Interviewer: How does a small binder grip a surface where charged side chains sit among greasy ones? Our target is a GP-PDE domain-containing protein from Frankiaceae.

Target sequence: MIGFAHRGAPAPHQRENTLPAFRRALAGGASGLESDAWLTADGVPVLHHDGVLGPPGRRRRISDLTADRLPAWVPSLTAFYAELGTSFEFSLDLKGPPDGWAPAADAVVAVARSAGGSSAVRRLWLCGTLPELAAFRDRDPDVRLVNSTSMRTVMDGGGVGAYGGRLRAAGVAALNLRTREWTPPRAGIVGVLRDLGIAAFGWDAQSTGTLTRLAGYGLEAVYSDHLARLVRVTGSARHSAGPAA

The starting 66-residue minibinder: SEAERRRSMSSHEKGKYEEERQAAARGLTAEQDFAEEDRPGMRRQFYLIGEGYSDEEASRIVAASQ

A model of the two together, with the target as the first chain:
């Protein structure tokens, strides 16, 4: 099970989505990192949650600035890979204008490929809605696509089988649901999705008990803010050949 | 604005926001709407789907037992 450190799982008073936070997460044993990407005015992918800088009344959008105008603590994706290497799973939310998802995905994939070739791109997981992912289908053979959605959307979409078939047809690698939706009655759906070639992911997985339960269901990735808990559960699962914690 | 807020949301935040919007369209909170999808009949349906029944077969079996 991949453990994504959400926004680098920052320590208390540590800034999220920064090179120090990501470095600490990897040094602490995280197998994956999660972040948010924006394109600058000159098309450079950078990591930031809100995409706005400065105090109230003087806010500027990252999308309106060239990369050289950003504060040093806002890393470019190029600087991210230069600092950290490529030997970890990386989940990205692509932010920007409507219809901007595919151009952002192209830019992000190009940076990852430049940093670590096809192996780096195969460790890259891009999250989006099914329309965004379907519009990107067949643009890159290595990048992994993640549908972040709800069980309501799956069921309104004709149910697990029909919706899972559309995920497969769109080249989607994973279905990502909020952890609270991975209930005991729904645990068998993980196997149904796997038989379709779709991994199950869970976000907002915070307690050790929740992380352990989701690992037991066979989820292939989780997202957490709690670095030590995440590493304990995902590290234990990797070392176990029998019953795992 | 709503459009500006949605542009700044992560995919996880978008998912949570959509849950709230879908629930509100039914006159419910997100927690109430989730409880309806987690009712005993829906729990049985999900158990059957997990055992390999199609969505349609599982729905029929649950409906016949009500």
């Amino acid at each position: 099970m991949i453990g994504f450190a959400h926004r680098g799982a920052p320590a208390p008073h540590q800034r999220e989505n920064t090179l120090p936070a990501f470095r600490r997460a990897l040094a602490g044993g995280a197998s994956g990192l999660e972040s948010d990407a924006w394109l600058t005015a000159d098309g450079v992918p950078v990591l930031h949650h809100d995409g706005v800088l400065g105090p109230p009344g003087r806010r500027r959008r990252i999308s309106d600035l060239t990369a050289d105008r950003l504060p040093a603590w806002v890393p470019s994706l190029t600087a991210f890979y230069a600092e950290l290497g490529t030997s970890f799973e990386f989940s990205l939310d692509l932010k920007g204008p409507p219809d901007g998802w595919a151009p952002a995905a192209d830019a992000v994939v190009a940076v990852a490929r430049s940093a670590g070739g096809s192996s780096a791109v195969r460790r890259l997981w891009l999250c989006g809605t099914l329309p965004e992912l379907a519009a990107f289908r067949d643009r890159d053979p290595d990048v992994r696509l993640v549908n972040s959605t709800s069980m309501r959307t799956v069921m309104d979409g004709g149910g697990v089988g029909a919706y899972g078939g559309r995920l497969r047809a769109a080249g989607v690698a994973a279905l990502n649901l909020r952890t609270r939706e991975w209930t005991p009655p729904r645990a068998g759906i993980v196997g149904v999705l796997r038989d379709l070639g779709i991994a199950a992911f869970g976000w907002d997985a915070q307690s050790t008990g929740t992380l352990t339960r989701l690992a037991g269901y066979g989820l292939e990735a989780v997202y957490s803010d709690h670095l030590a808990r995440l590493v304990r559960v995902t590290g234990s699962a990797r070392h176990s050949a029998g019953p795992a914690a | 604005s709503e459009a500006e807020r949605r542009r700044s949301m992560s995919s996880h935040e978008k998912g949570k926001y959509e849950e709230e919007r879908q629930a509100a369209a039914r006159g419910l909170t997100a927690e109430q709407d989730f409880a309806e999808e987690d009712r005993p009949g829906m729990r049985r349906q999900f158990y059957l789907i997990g055992e390999g029944y199609s969505d349609e077969e599982a729905s029929r079996i649950v409906a016949a037992s009500q």

Designer: It has to repay the cost of displacing water by pairing charges and fitting nonpolar surfaces together. All structures and binding outcomes here are computed, not measured.

Interviewer: Would ordering R26W with D55L give me a better binder?

Designer: No, a far worse one is predicted, so the start stays. Binder Arg26 lies against target Arg152 and forms a salt bridge with target Asp156, while binder Asp55 hydrogen-bonds to the target backbone at Val160 and Gly161. Neither replacement can reproduce those polar links, a plausible cause, though the variant cannot be placed reliably.

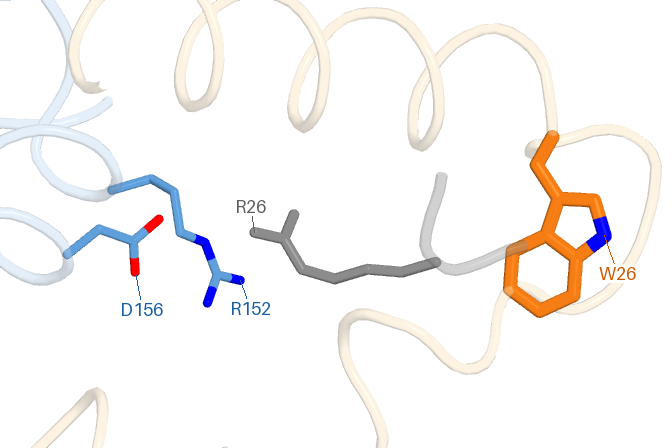
R26W overlaid on the earlier pose near target Arg152 and Asp156, with the old side chain gray, the new orange and target residues blue. Here and below, any dashes link polar atoms that lie close in one sampled model; the description keeps to bonds found in a majority of the models.

Interviewer: Where does E37F with D38N belong: stronger, weaker or unchanged?

Designer: Stronger, by prediction, and both swaps carry forward. In binder helix 3, position 37 gives up a salt bridge to target Arg152 but still rests against it, and adds target Met151, Met155 and Arg186 to its packing. Binder Asn38 gains a hydrogen bond to that arginine, Arg186. Either covering the methionines or the new bond could explain the gain.

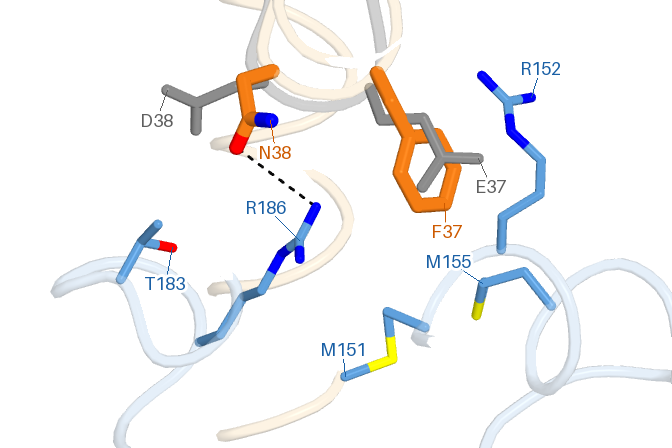
E37F and D38N with target Met151, Arg152, Met155, Thr183 and Arg186.

Interviewer: How do R6Y and Y47R alter the interaction?

Designer: The modelled interaction is enhanced, and both stay. Binder Tyr6 only grazes target Thr129. Binder Arg47 keeps the backbone hydrogen bond to target Pro185 and adds packing there. Elsewhere, polar contacts come and go, leaving the cause unclear.

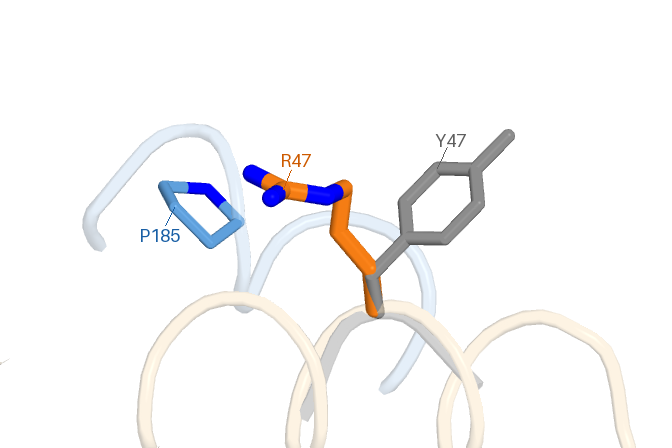
Y47R beside target Pro185.

Interviewer: Is Q22R with G50A stronger or weaker than the best design so far?

Designer: Weaker in the prediction, so it is dropped. Binder Arg22 retains hydrogen bonds to target Ser150 and Thr153 but loses packing against target Arg152. Binder Ala50 presses on target Gly188, and the backbone bond to target Pro185 disappears. Charge repulsion or crowding may be responsible.

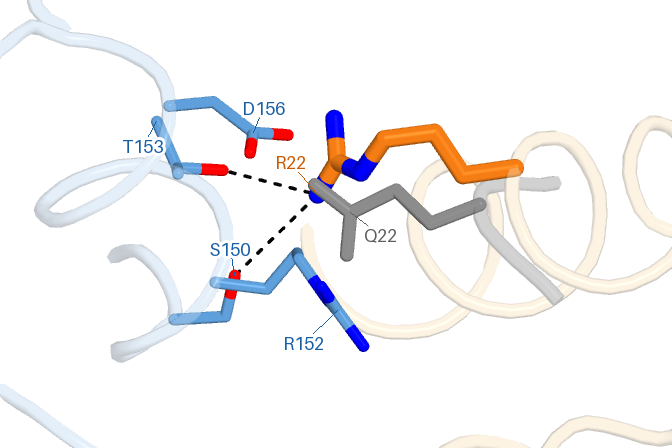
Q22R with target Ser150, Arg152, Thr153 and Asp156.

Interviewer: Does F37V with R43G make the binder stick better?

Designer: No, predicted binding is far worse. Binder Val37 no longer reaches target Met151 and Met155, and binder Gly43 hardly meets target Pro185. Both remove packing, and glycine may also loosen helix 4.

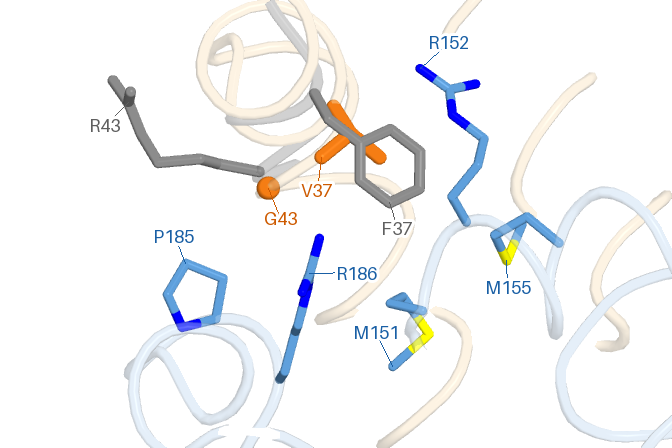
F37V and R43G with target Met151, Arg152, Met155, Pro185 and Arg186.

Interviewer: Would K14R with E19R give me a better binder?

Designer: No, a worse one is expected. On binder helix 2, position 14 loses its salt bridge to target Glu132. Position 19 loses bridges to target Arg178 and Arg180 and now sets a positive charge beside Arg178, which probably repels it.

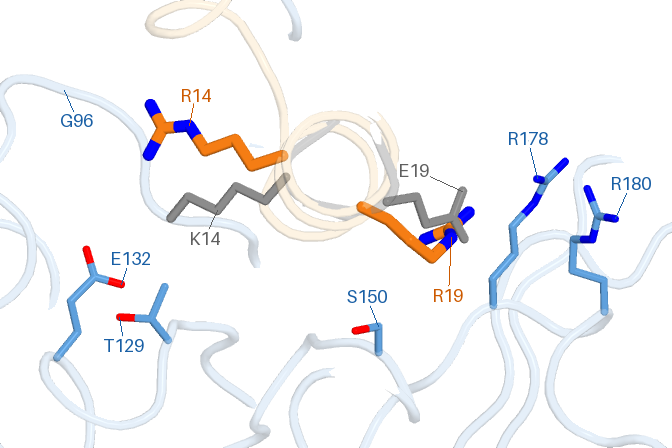
K14R and E19R with target residues including Glu132, Arg178 and Arg180.

Interviewer: Sort R47K with I49L: stronger, weaker or no change?

Designer: No real change is predicted, so neither is kept. Binder Lys47 preserves the backbone bond to target Pro185. Binder Leu49 trades target Val160 and Ile189 for Met155, apparently an even exchange of nonpolar contacts.

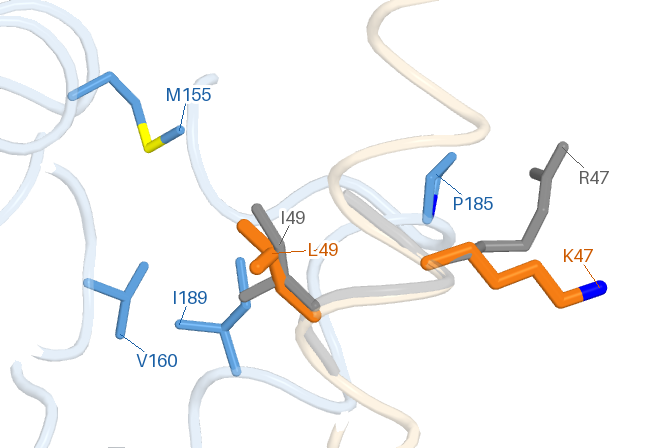
R47K and I49L with target Met155, Val160, Pro185 and Ile189.

Interviewer: What do E31D and R47V do to the interaction?

Designer: They leave it essentially unaltered in the model, and are set aside. The shorter binder Asp31 still pairs with target Arg180. Binder Val47 keeps both packing and the hydrogen bond with target Pro185. That bond uses the backbone, which may explain the tolerance.

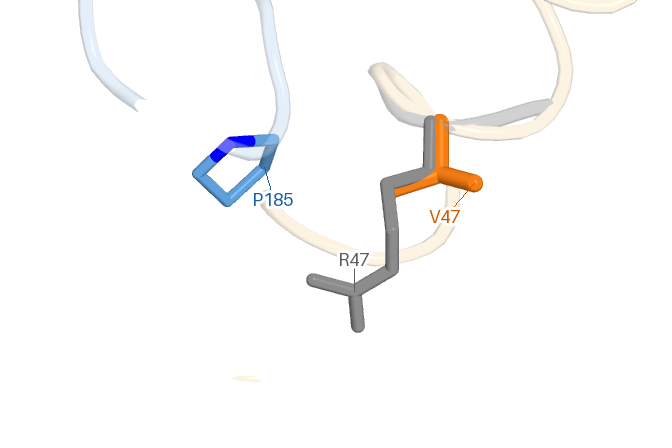
R47V beside target Pro185.

Interviewer: Which describes R43E, stronger or weaker?

Designer: Far weaker, as computed. Binder position 43 loses its hold on target Pro185, the pose shifts, and the salt bridge to target Asp156 goes. This lone swap suggests that arginine's reach or charge helps seat the binder.

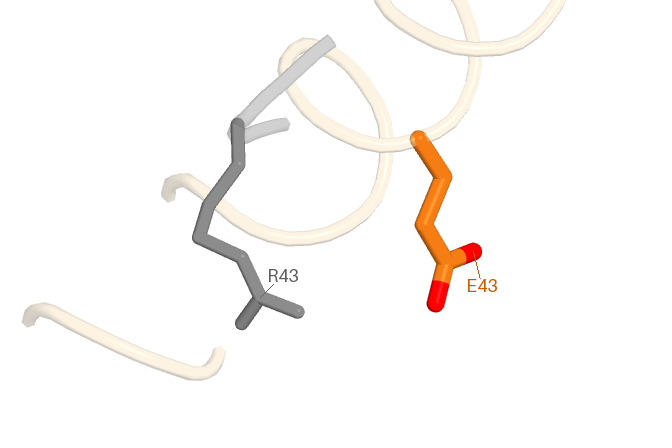
R43E, with the old binder overlaid on the new pose.

Interviewer: Does E31K with F46K improve binding?

Designer: No, predicted binding is much worse, with no dependable pose. Binder Glu31 pairs with target Arg180, and binder Phe46 nestles among target Met151, Met155, Arg186 and Ile189. Lysines would put like charges together at the first site and a charge on a largely greasy patch at the second.

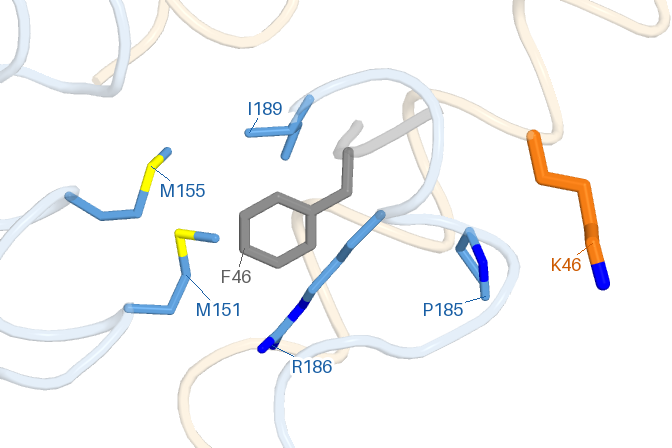
F46K overlaid on the earlier pose near target Met151, Met155, Pro185, Arg186 and Ile189.

Interviewer: Would ordering F46V get me a better binder?

Designer: No, the prediction is far worse. Binder Val46 remains on that patch but exchanges target Met151 for Pro185, and polar links to target Thr153, Asp156 and Arg186 vanish elsewhere. Being nonpolar seems insufficient here without the ring's size and shape.

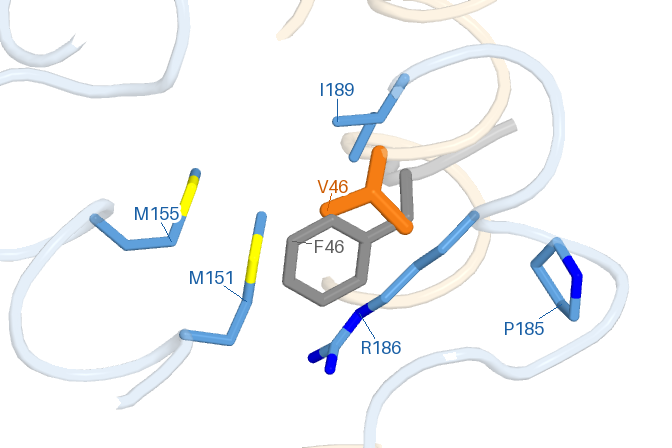
F46V with target Met151, Met155, Pro185, Arg186 and Ile189.

Interviewer: Which bin takes S8R with H12M?

Designer: No change in predicted binding, so neither stays. Binder Arg8 still meets target Trp38 and adds a hydrogen bond to the backbone of target Asp50, but approaches the positive target Arg61. Binder Met12 keeps target Trp203 and adds Tyr223, while binder Glu19 loses its bridge to target Arg180. Gains and costs may cancel.

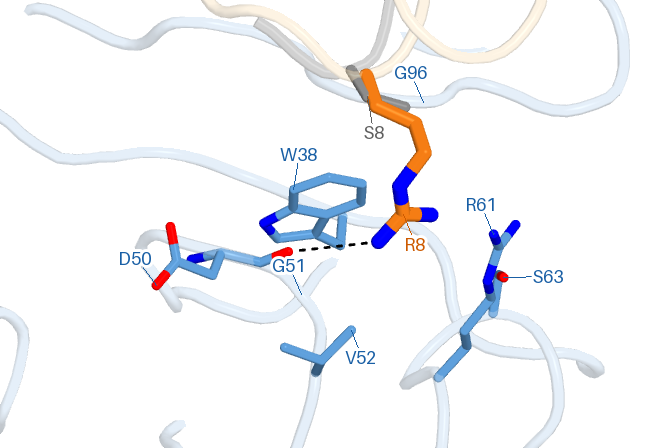
S8R with target residues including Trp38, Asp50 and Arg61.

Interviewer: How do S10D and F37L change the interaction?

Designer: It is enhanced in the prediction, and both carry forward. Binder Ser10, in a loop, simply leans on target Lys95. Aspartate adds a salt bridge to target Arg7 and a hydrogen bond to target His49, perhaps outweighing the nearby target acids Asp36 and Asp93. Binder Leu37 packs less widely than phenylalanine but retains target Met151 and Arg152. Neither swap is tested alone.

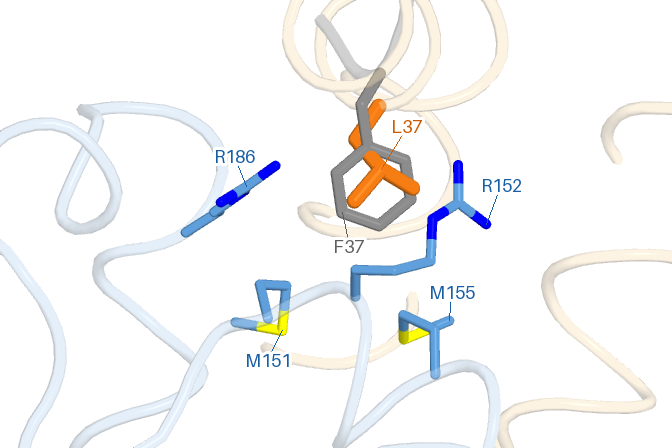
F37L with target Met151, Arg152, Met155 and Arg186.

Interviewer: Is G15V stronger or weaker than the best design so far?

Designer: Stronger, as modelled, and it is kept. Binder Gly15 has no lasting contact, whereas valine reaches from helix 2 to target Ser148, Thr149 and Trp203. Filling that space seems worth the polar links lost elsewhere, to target Ser148 and Lys95.

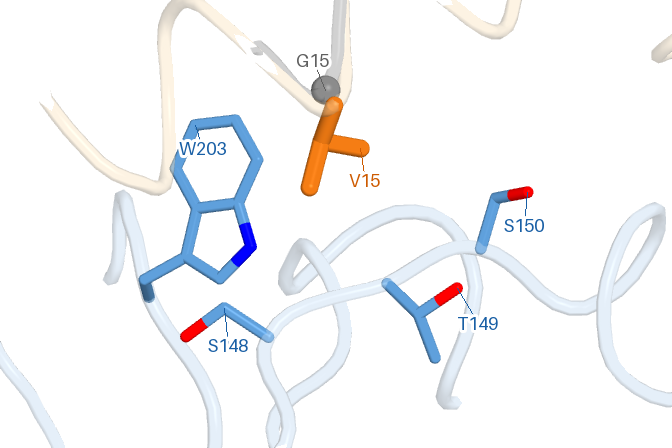
G15V with target Ser148, Thr149, Ser150 and Trp203.

Interviewer: Does E4T with E13Q help the binder stick?

Designer: No, predicted binding stays roughly level, and neither is adopted. Binder Thr4 loses the salt bridge to target Arg61, suggesting that pair contributes little. Binder position 13 only brushes target His49 and Lys95 either way.

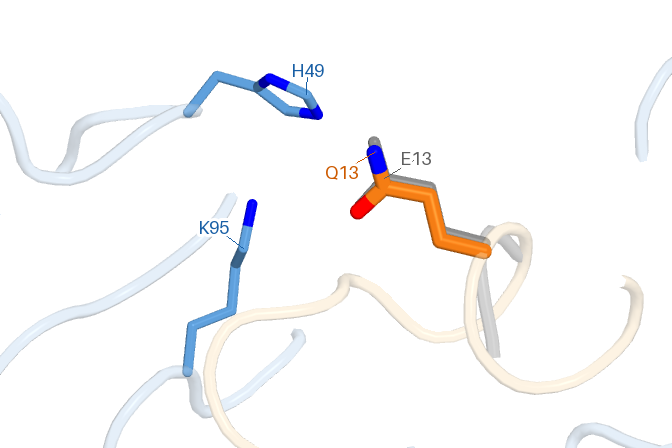
E13Q with target His49 and Lys95.

Interviewer: Would M42I with I49V be a better binder to order?

Designer: No, an equivalent one is expected, so nothing changes. Binder position 42 loses only a glancing touch with target Met155, and binder Val49 meets target Val160 as isoleucine does.

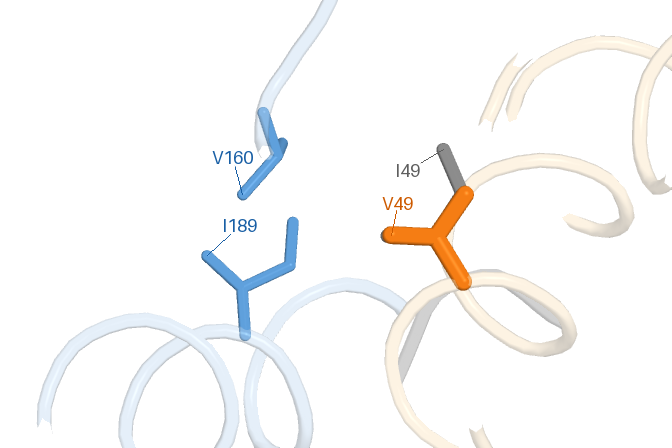
I49V with target Val160 and Ile189.

Interviewer: Where does R26P fall: stronger, weaker or unchanged?

Designer: Far weaker, by prediction. Binder position 26 loses target Arg152 and Asp156, the pose moves, and helix 3 loses salt bridges to target Arg152 and Arg180. Proline lacks arginine's charge and probably distorts helix 2 as well.

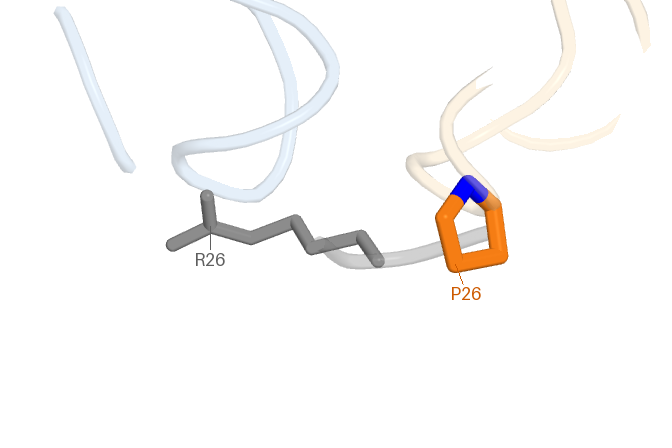
R26P, with the old binder overlaid on the new pose.

Interviewer: Which design comes out best overall?

Designer: The one carrying R6Y, S10D, G15V, E37L, D38N and Y47R. It is predicted to bind far better than the start, with a confidently modelled interface.

Its sequence: SEAERYRSMDSHEKVKYEEERQAAARGLTAEQDFAELNRPGMRRQFRLIGEGYSDEEASRIVAASQ

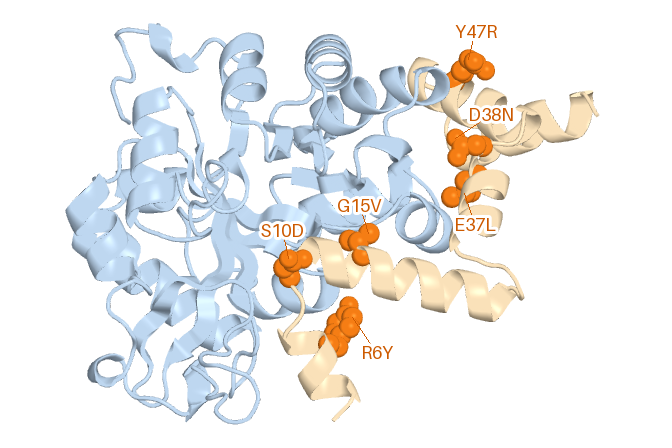
The final complex, with the target pale blue, the binder pale orange and side chains that differ from the start as orange spheres.

Interviewer: What does this target want from a binder?

Designer: The predictions favor nonpolar bulk around target Met151, supplied by binder Phe46 and a leucine or phenylalanine at 37, plus binder Val15 against target Trp203. They favor keeping binder Arg26 and Arg43. Paired swaps give less certain support to acids at binder positions 10, 19, 31 and 55, lysine at 14 and asparagine at 38, each able to meet a polar partner. Binder position 47 accepts varied side chains, and 49 accepts several aliphatic ones.

They disfavor shrinking the nonpolar anchors, reversing charges at the interface, and replacing the helical Arg26 or Arg43 with residues that surrender their contacts.